Client: The target is the alkaline proteinase inhibitor/outer membrane lipoprotein Omp19 domain-containing protein from Rhodobacterales.

Target sequence: MKGPIMATLLTLGAAAASAETPLDSAQLDGLLTGNTVYYTLGPGGPGGPNGGEAPMFYGPDGYVAADLPNGVKLVGTWQLDGAGYCVDWENGPRGSCTVVHKRDGAILTLDRTSGESRGDIARIVPGNPEAL

Starting minibinder: SLKYIEKFFEQYGEAIEKFVKEHPEYKELIEKFIKKAIENPKKAPATLVFFKYYFGKYEEKGDEEALEELIELVERFVQ

Here is the predicted structure of the unmutated complex.
């Protein structure tokens, strides 16, 4: 029996360590609004098959911008929406909505519809230090 | 930039041609997309990031919802 079974059992045990309820609107406001959020992107996300780290600035006026690891810049608008938030990307998808969970010391961002990971939040800094 | 766009089509061009053969209903749309992407080197890279994501999910996993997202993305870009 190869190692995937042992890793799966440990993963299941770890999943019980933190609150399973997504962050609510007030928590998301504190997390995002006026802040730059640094995401560790998973393979196959907006940063491509290799993933990477990307800063995203969430402006209090509804502006959002990201600087992807491959040098591509994204610009759009965002808003809070219930226990989630939605982004309309200029030259990209519209109504892209995300929920956030704290699990096992990580801050997970998931597609609201599919549950697919959008990447983990690595750190958050006030303002727009990346000038996005 | 045009260099990103050229690299994208060098990497995915063959797979896109196969896709078009399998989905002839999208041939005209995809050809228009490629032309407009080359004509818009400042705007196209952002769209190509999302194209790659949805196209990859469809090609690797048969994700039909990703195909729907891909077509919507392309249709909006060529408007």
């Amino acid at each position: 029996m190869k190692g995937p079974i042992m890793a799966t059992l440990l993963t299941l045990g770890a999943a019980a360590a933190s609150a399973e309820t997504p962050l609510d609107s007030a928590q998301l406001d504190g997390l995002l609004t006026g802040n730059t959020v640094y995401y560790t992107l998973g393979p196959g996300g907006p940063g491509g098959p290799n993933g990477g780290e990307a800063p995203m600035f969430y402006g209090p006026d509804g502006y959002v911008a990201a600087d992807l690891p491959n040098g591509v810049k994204l610009v759009g608008t965002w808003q809070l929406d219930g226990a989630g938030y939605c982004v309309d990307w200029e030259n990209g998808p519209r109504g892209s909505c995300t929920v956030v969970h704290k699990r096992d010391g990580a801050i997970l961002t998931l597609d609201r519809t599919s549950g697919e990971s959008r990447g983990d939040i690595a750190r958050i800094v006030p303002g727009n230090p990346e000038a996005l | 930039s045009l260099k990103y766009i050229e690299k994208f089509f060098e990497q995915y061009g063959e797979a896109i041609e196969k896709f078009v053969k399998e989905h002839p209903e999208y041939k005209e749309l995809i050809e228009k997309f490629i032309k407009k992407a080359i004509e818009n080197p400042k705007k196209a890279p952002a769209t190509l990031v999302f194209f790659k994501y949805y196209f990859g999910k469809y090609e690797e996993k048969g994700d039909e919802e990703a195909l729907e997202e891909l077509i919507e993305l392309v249709e909006r870009f060529v408007q």

Consultant: All structures and outcomes here are computed predictions, and none is confirmed by experiment.

Client: Round one mutates the binder with Tyr4→Thr, Ala46→Leu and Arg76→Asp. Tyr4 packs against target Val72, Ala46 grazes that area, and Arg76 hydrogen-bonds to the target's Gly92 backbone. What happens?

Consultant: The modelled interaction gets much weaker, so the starting design remains the parent. The binder shifts pose, with Thr4 meeting target Glu116 and Leu46 meeting target Pro46. Asp76 is probably too short to replace arginine's backbone bond.

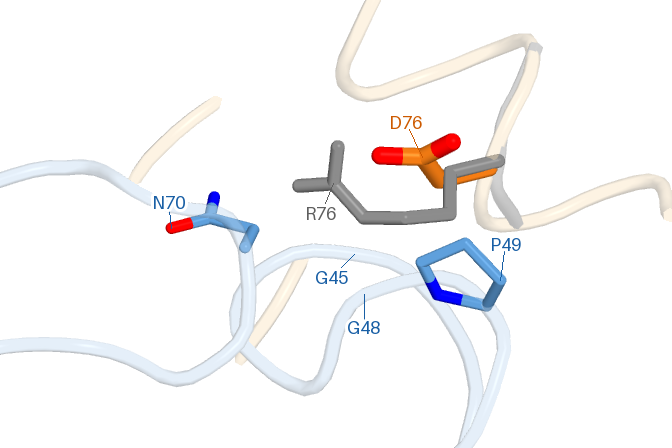
Arg76→Asp near target Gly45, Pro49 and Asn70, with the binders superimposed, the old side chain gray, the new one orange and target residues blue. Dashes in these pictures mark polar contacts in a single prediction; some don't hold up in repeat predictions, and the text doesn't count them.

Client: What about Pro45→Ala, Lys52→Leu and Leu73→Phe? Pro45 rests on target Val72, Lys52 brushes target Gly48 and Pro49, and Leu73 lies against target Gly92.

Consultant: These are computed to be strongly unfavorable, and no reliable pose emerges. Glycine lets a partner approach the backbone closely, so a phenylalanine ring may be too bulky there.

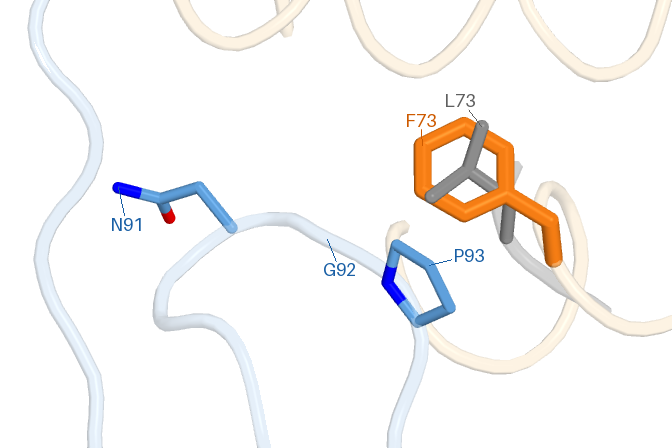
Leu73→Phe overlaid beside target Asn91, Gly92 and Pro93.

Client: Round three combines Thr47→Arg, Val49→Gln and Leu73→Phe. Thr47 hydrogen-bonds to target Asn91, Val49 nestles against target Pro46, Leu68 and Val72, and Leu73 covers target Gly92.

Consultant: The modelled interaction weakens sharply, leaving the placement uncertain. Glutamine brings a polar amide to a hydrophobic patch, which plausibly adds to any crowding from the other two.

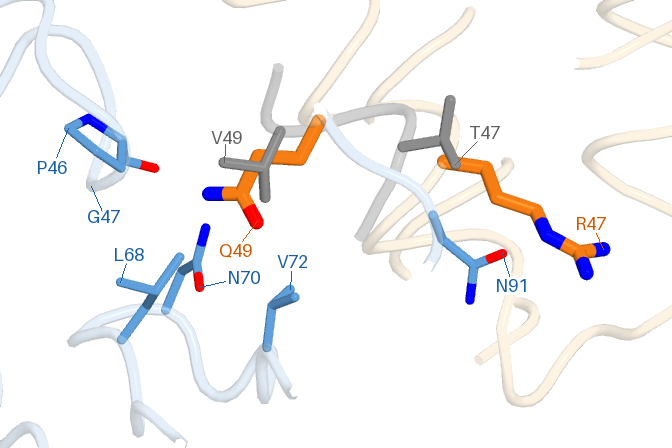
Val49→Gln and Thr47→Arg overlaid near target Pro46, Leu68, Val72 and Asn91.

Client: And Thr47→Ala, Lys52→Arg and Tyr53→Met? Thr47 bonds to target Asn91, Lys52 skims target Gly48 and Pro49, and Tyr53 hydrogen-bonds to target Glu116.

Consultant: The modelled interaction gets weaker. Ala47 keeps the backbone-to-backbone bond with target Asn91, Met53 packs against target Pro46, and Arg52 only grazes target Gly44. Despite gains elsewhere, binder Tyr4, Val49 and Phe50 lose contact with target Val72, Leu68 and Trp89, respectively, which may explain the decline.

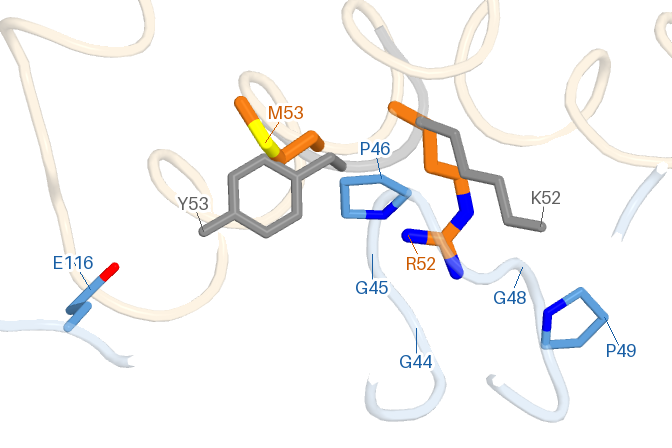
Tyr53→Met and Lys52→Arg near target Gly44, Pro46 and Glu116.

Client: Round five has Thr47→His, Tyr53→His and Arg76→Asn, at residues that hydrogen-bond to target Asn91, Glu116 and Gly92, respectively.

Consultant: The set is computed to be very unfavorable, with no dependable pose. All three replacements can form hydrogen bonds, but their shapes may not suit these sites.

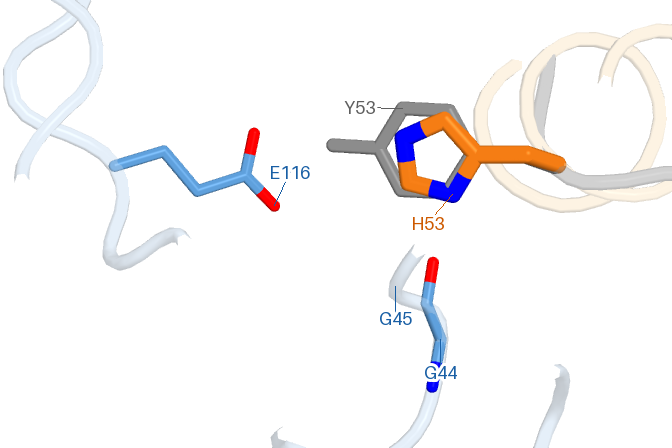
Tyr53→His overlaid near target Gly44, Gly45 and Glu116.

Client: How do Tyr4→Trp, Ala46→Met and Val49→Met fare? The old residues all lie by target Val72, with Ala46 making only slight contact.

Consultant: The modelled interaction becomes far weaker, and the binder has no clear placement. Every side chain grows, so together they may overfill the space around that valine.

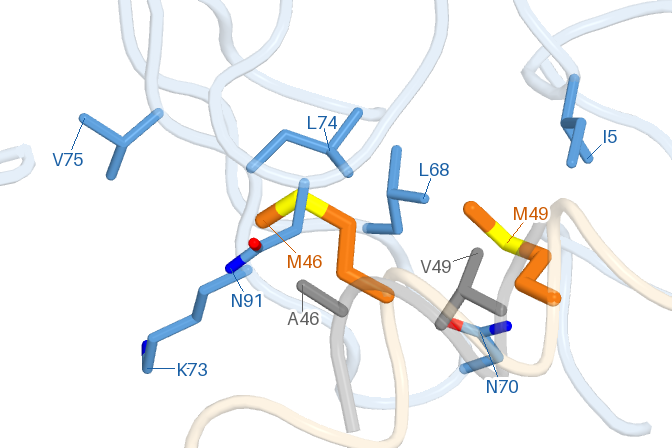
Val49→Met and Ala46→Met near target Leu68, Leu74 and Asn91.

Client: Round seven brings Lys43→Asn, Val49→Trp and Arg76→Glu. Lys43 brushes target Asn91, Val49 sits on the hydrophobic patch, and Arg76 bonds to target Gly92 near the like-charged target Arg94.

Consultant: This is computed to be heavily unfavorable, and the pose is unresolved. Glutamate might complement target Arg94, but it cannot donate a hydrogen bond to a backbone carbonyl. Tryptophan may also be too large for valine's place.

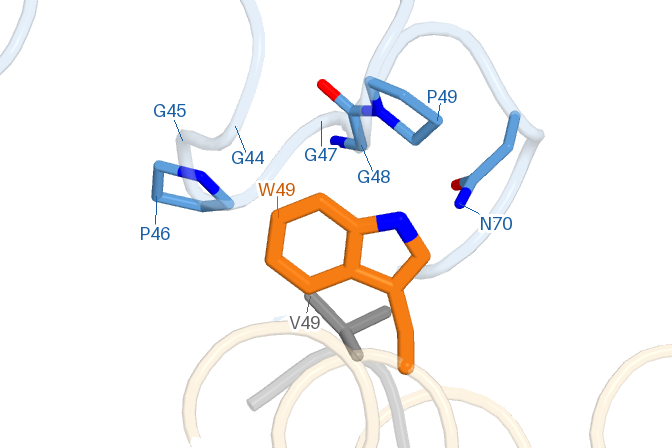
Val49→Trp overlaid near target Gly45, Pro46 and Asn70.

Client: What of Tyr4→Phe, Val49→Ile and Phe50→Glu? Tyr4 and Val49 share target Val72, while Phe50 packs against target Leu74, Trp89, Gly92 and Pro93.

Consultant: A much weaker modelled interaction results, without a trustworthy pose. I suspect Glu50 most, since burying a charge against nonpolar groups is costly.

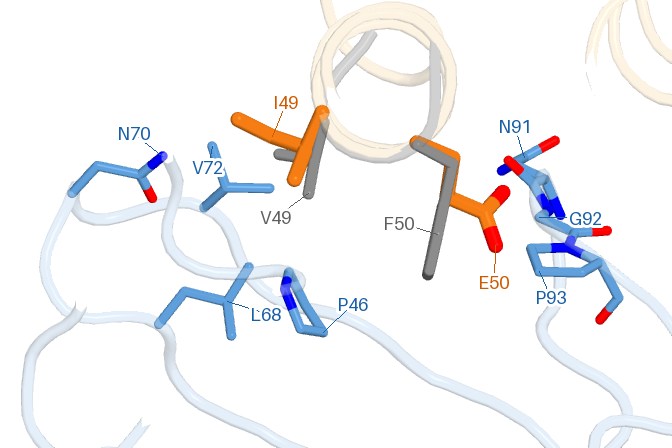
Val49→Ile and Phe50→Glu overlaid near target Leu68, Val72 and Pro93.

Client: Round nine is Phe50→Tyr, Lys52→Tyr and Tyr53→Asn. Phe50 lies against target Trp89 and its neighbors, Lys52 grazes target Pro49, and Tyr53 bonds to target Glu116.

Consultant: The combination is computed to be strongly unfavorable, with no settled pose. Phenylalanine's site may not accommodate even an added hydroxyl, though the other mutations could be responsible.

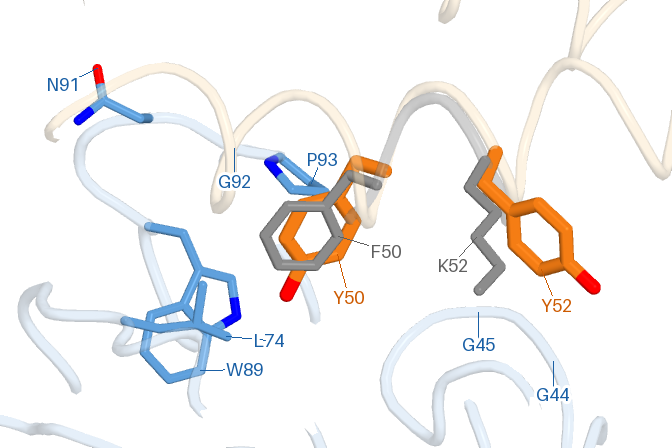
Phe50→Tyr and Lys52→Tyr near target Gly45, Leu74, Trp89 and Pro93.

Client: Then Ala46→Asp, Lys52→Glu and Tyr53→Leu? Ala46 lightly touches target Val72, Leu74 and Asn91, Lys52 brushes target Pro49, and Tyr53 reaches target Glu116.

Consultant: The modelled interaction gets far weaker, and no convincing pose is found. Asp46 could put a charge where there is little room or water to accommodate it.

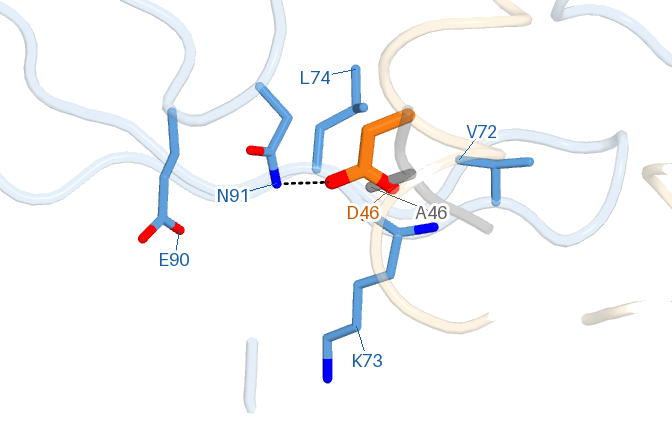
Ala46→Asp near target Val72, Leu74 and Glu90.

Client: Round eleven makes Phe50→Leu, Lys52→Asn and Arg76→Lys. Phe50 contacts target Leu74 and Trp89, Lys52 skims target Gly48, and Arg76 bonds to target Gly92.

Consultant: They are computed to be very unfavorable, and the placement is uncertain. Leucine stays hydrophobic and lysine stays positive, so the flat shapes of phenylalanine's ring and arginine's guanidinium may matter.

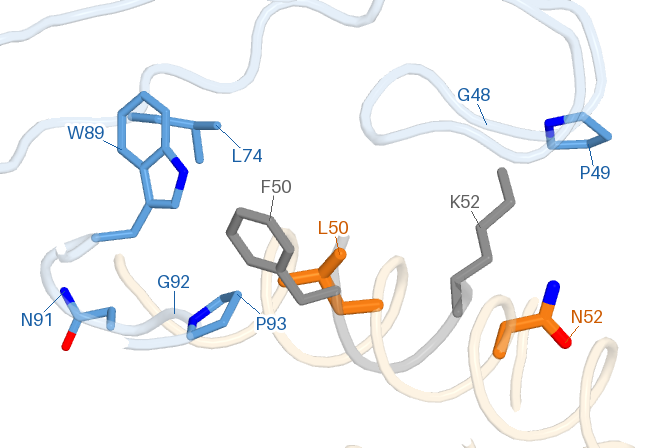
Phe50→Leu and Lys52→Asn overlaid near target Pro49, Trp89 and Pro93.

Client: What follows from Val49→Leu, Phe50→Leu and Tyr54→Glu? Val49 and Phe50 cover the target's hydrophobic patches, and Tyr54 rests on target Pro93.

Consultant: The modelled interaction weakens greatly. The binder adopts another pose, with both leucines against target Tyr63 and Glu54 scarcely in contact. Removing two aromatic rings probably undermines the original fit around target Pro93.

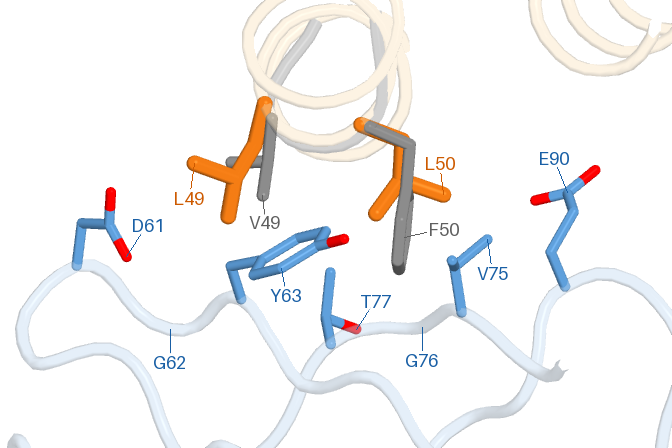
Phe50→Leu and Val49→Leu near target Asp61, Tyr63 and Glu90, with the binders superimposed.

Client: Round thirteen has Lys52→Gln, Tyr53→Met and Glu68→Lys. Lys52 grazes target Gly48 and Pro49, Tyr53 bonds to target Glu116, and Glu68 has no stable target contact.

Consultant: The modelled interaction gets stronger, and this becomes the parent. Gln52 hydrogen-bonds to the backbone of target Gly45, Met53 packs against that glycine, and binder Lys43 settles against target Asn91. Lys68 makes no lasting contact. A glycine-rich loop exposes its backbone, which likely suits an amide and a flexible nonpolar neighbor. Met53 also appears in round four, so its effect may depend on the mutations accompanying it.

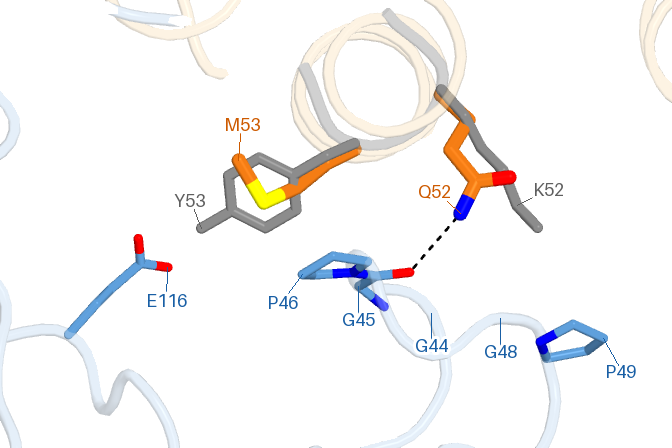
Tyr53→Met and Lys52→Gln near target Gly45, Pro46 and Glu116.

Client: On that parent, what about Thr47→Ala, Gly56→His and Glu65→Arg? Thr47 bonds to target Asn91 through both backbone and side chain, while the other two lack steady target contacts.

Consultant: These are computed to be favorable, and all three carry forward into the new parent. Ala47 retains the backbone bond, His56 brushes target Gly44, and Arg65 brushes target Thr113 and Ser114. Threonine's hydroxyl seems dispensable, but such light new contacts don't clearly explain the gain.

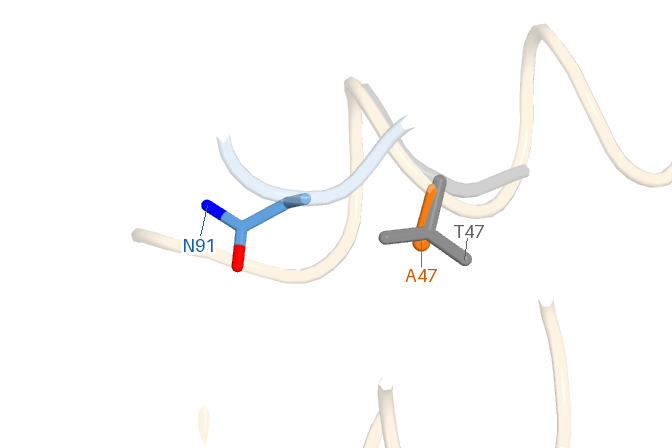
Thr47→Ala beside target Asn91.

Client: Round fifteen tries Ala47→Val, His56→Gly and Arg65→Asn. Ala47 holds the backbone bond to target Asn91, and the others lightly touch the target loops around Gly44 and Thr113.

Consultant: The modelled interaction gets weaker, so the parent stays. Val47 loses that bond, Gly56 and Asn65 have no steady target contact, and binder Gln52 loses its bond to target Gly45. Those two lost bonds are a plausible cause.

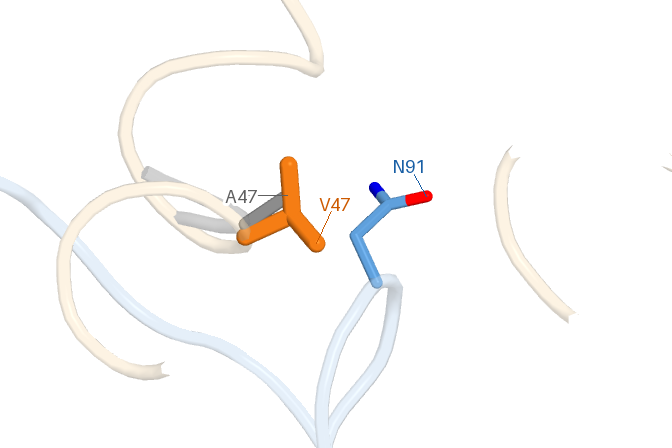
Ala47→Val beside target Asn91.

Client: And Ala47→Ser, Leu73→Ile and Phe77→Lys? Ala47 bonds to target Asn91, Phe77 grazes it, and Leu73 packs against target Gly92.

Consultant: The computed effect is strongly unfavorable. Ile73 still meets target Gly92 and Lys77 hydrogen-bonds to target Asn91, but Ser47 loses the backbone bond. Binder Val49 also leaves target Pro46 and Leu68, suggesting that its helix sits less snugly.

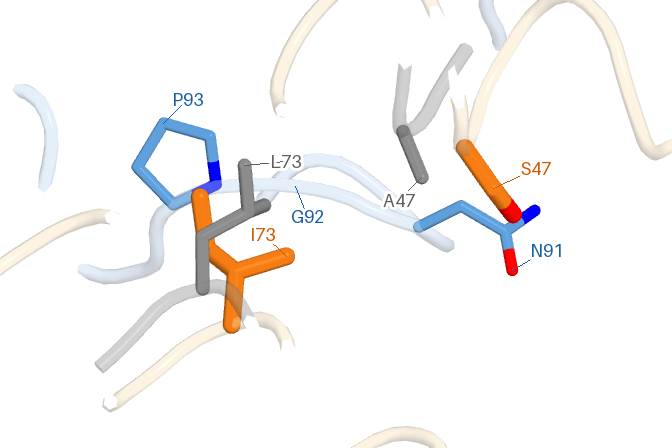
Leu73→Ile and Ala47→Ser near target Asn91, Gly92 and Pro93.

Client: Round seventeen is Tyr4→Phe, Tyr26→Leu and Leu67→Lys. Only Tyr4 has a steady target contact, with Val72.

Consultant: The modelled interaction is essentially unchanged, and the parent is kept. Phe4 packs against the same valine, suggesting that the ring suffices without its hydroxyl. Leu26 and Lys67 make no stable contact, and binder Lys61 gains a salt bridge to target Glu116 without a net benefit.

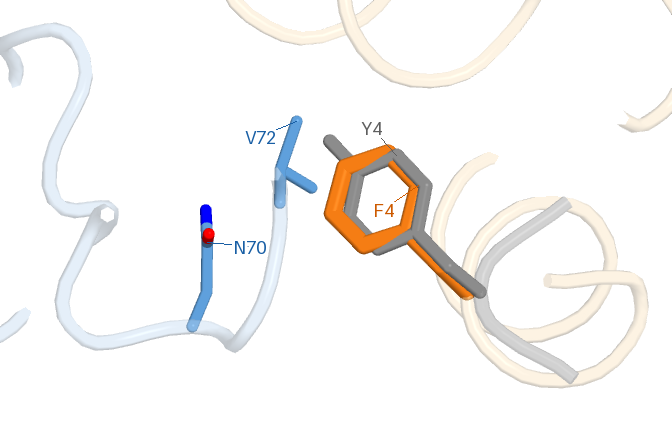
Tyr4→Phe near target Asn70 and Val72.

Client: What about Pro45→Ile, Leu73→Phe and Arg76→Tyr? Pro45 rests on target Val72, Leu73 on target Gly92, and Arg76 bonds to that glycine while packing against target Arg94.

Consultant: The modelled interaction becomes far weaker, with no reliable pose. Two new aromatic rings may crowd the target loop around Gly92, though losing proline could also matter.

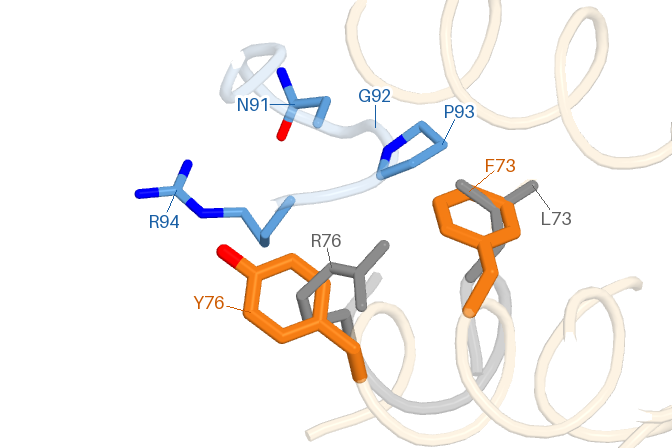
Leu73→Phe and Arg76→Tyr overlaid near target Gly92, Pro93 and Arg94.

Client: Which design is best overall?

Consultant: The one from round fourteen, carrying Thr47→Ala, Lys52→Gln, Tyr53→Met, Gly56→His, Glu65→Arg and Glu68→Lys. Its modelled interaction is much stronger than the starting design's, and its interface is predicted with confidence.

Final sequence: SLKYIEKFFEQYGEAIEKFVKEHPEYKELIEKFIKKAIENPKKAPAALVFFQMYFHKYEEKGDERALKELIELVERFVQ

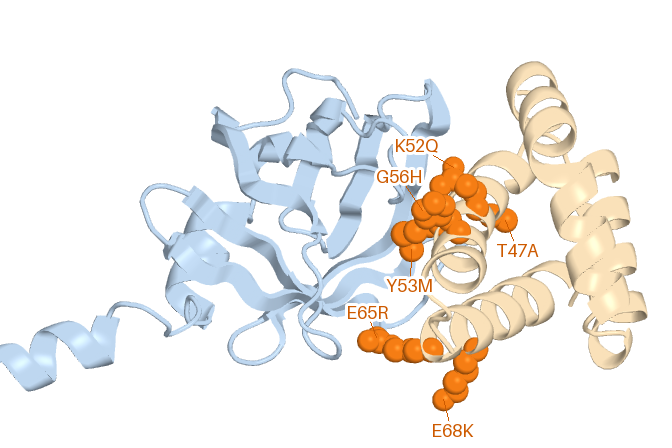
The final complex, with the target pale blue, the binder pale orange and side chains that differ from the start as orange spheres.

Client: So what does this target want from a binder?

Consultant: The predictions favor a close fit from the binder's third helix. Compact, hydrophobic Val49 covers target Pro46, Leu68 and Val72, while aromatic Phe50 covers target Leu74, Trp89, Gly92 and Pro93. Binder Pro45 and an aromatic ring at position 4 add packing on target Val72, and binder Tyr54 rests on target Pro93.

Around that core, they favor contacts with exposed target backbone. Binder Ala47 bonds to target Asn91, binder Gln52 and Met53 engage target Gly45, and binder Leu73 and Arg76 engage target Gly92. Binder Lys57 adds a salt bridge to target Glu116.

Mutations always come in groups here, so individual preferences are inferences. Still, the predictions argue against enlarging binder Ala46, putting bulky residues at position 47, adding polarity or bulk at Val49, or replacing Pro45, Phe50, Leu73 or Arg76, even with similar side chains.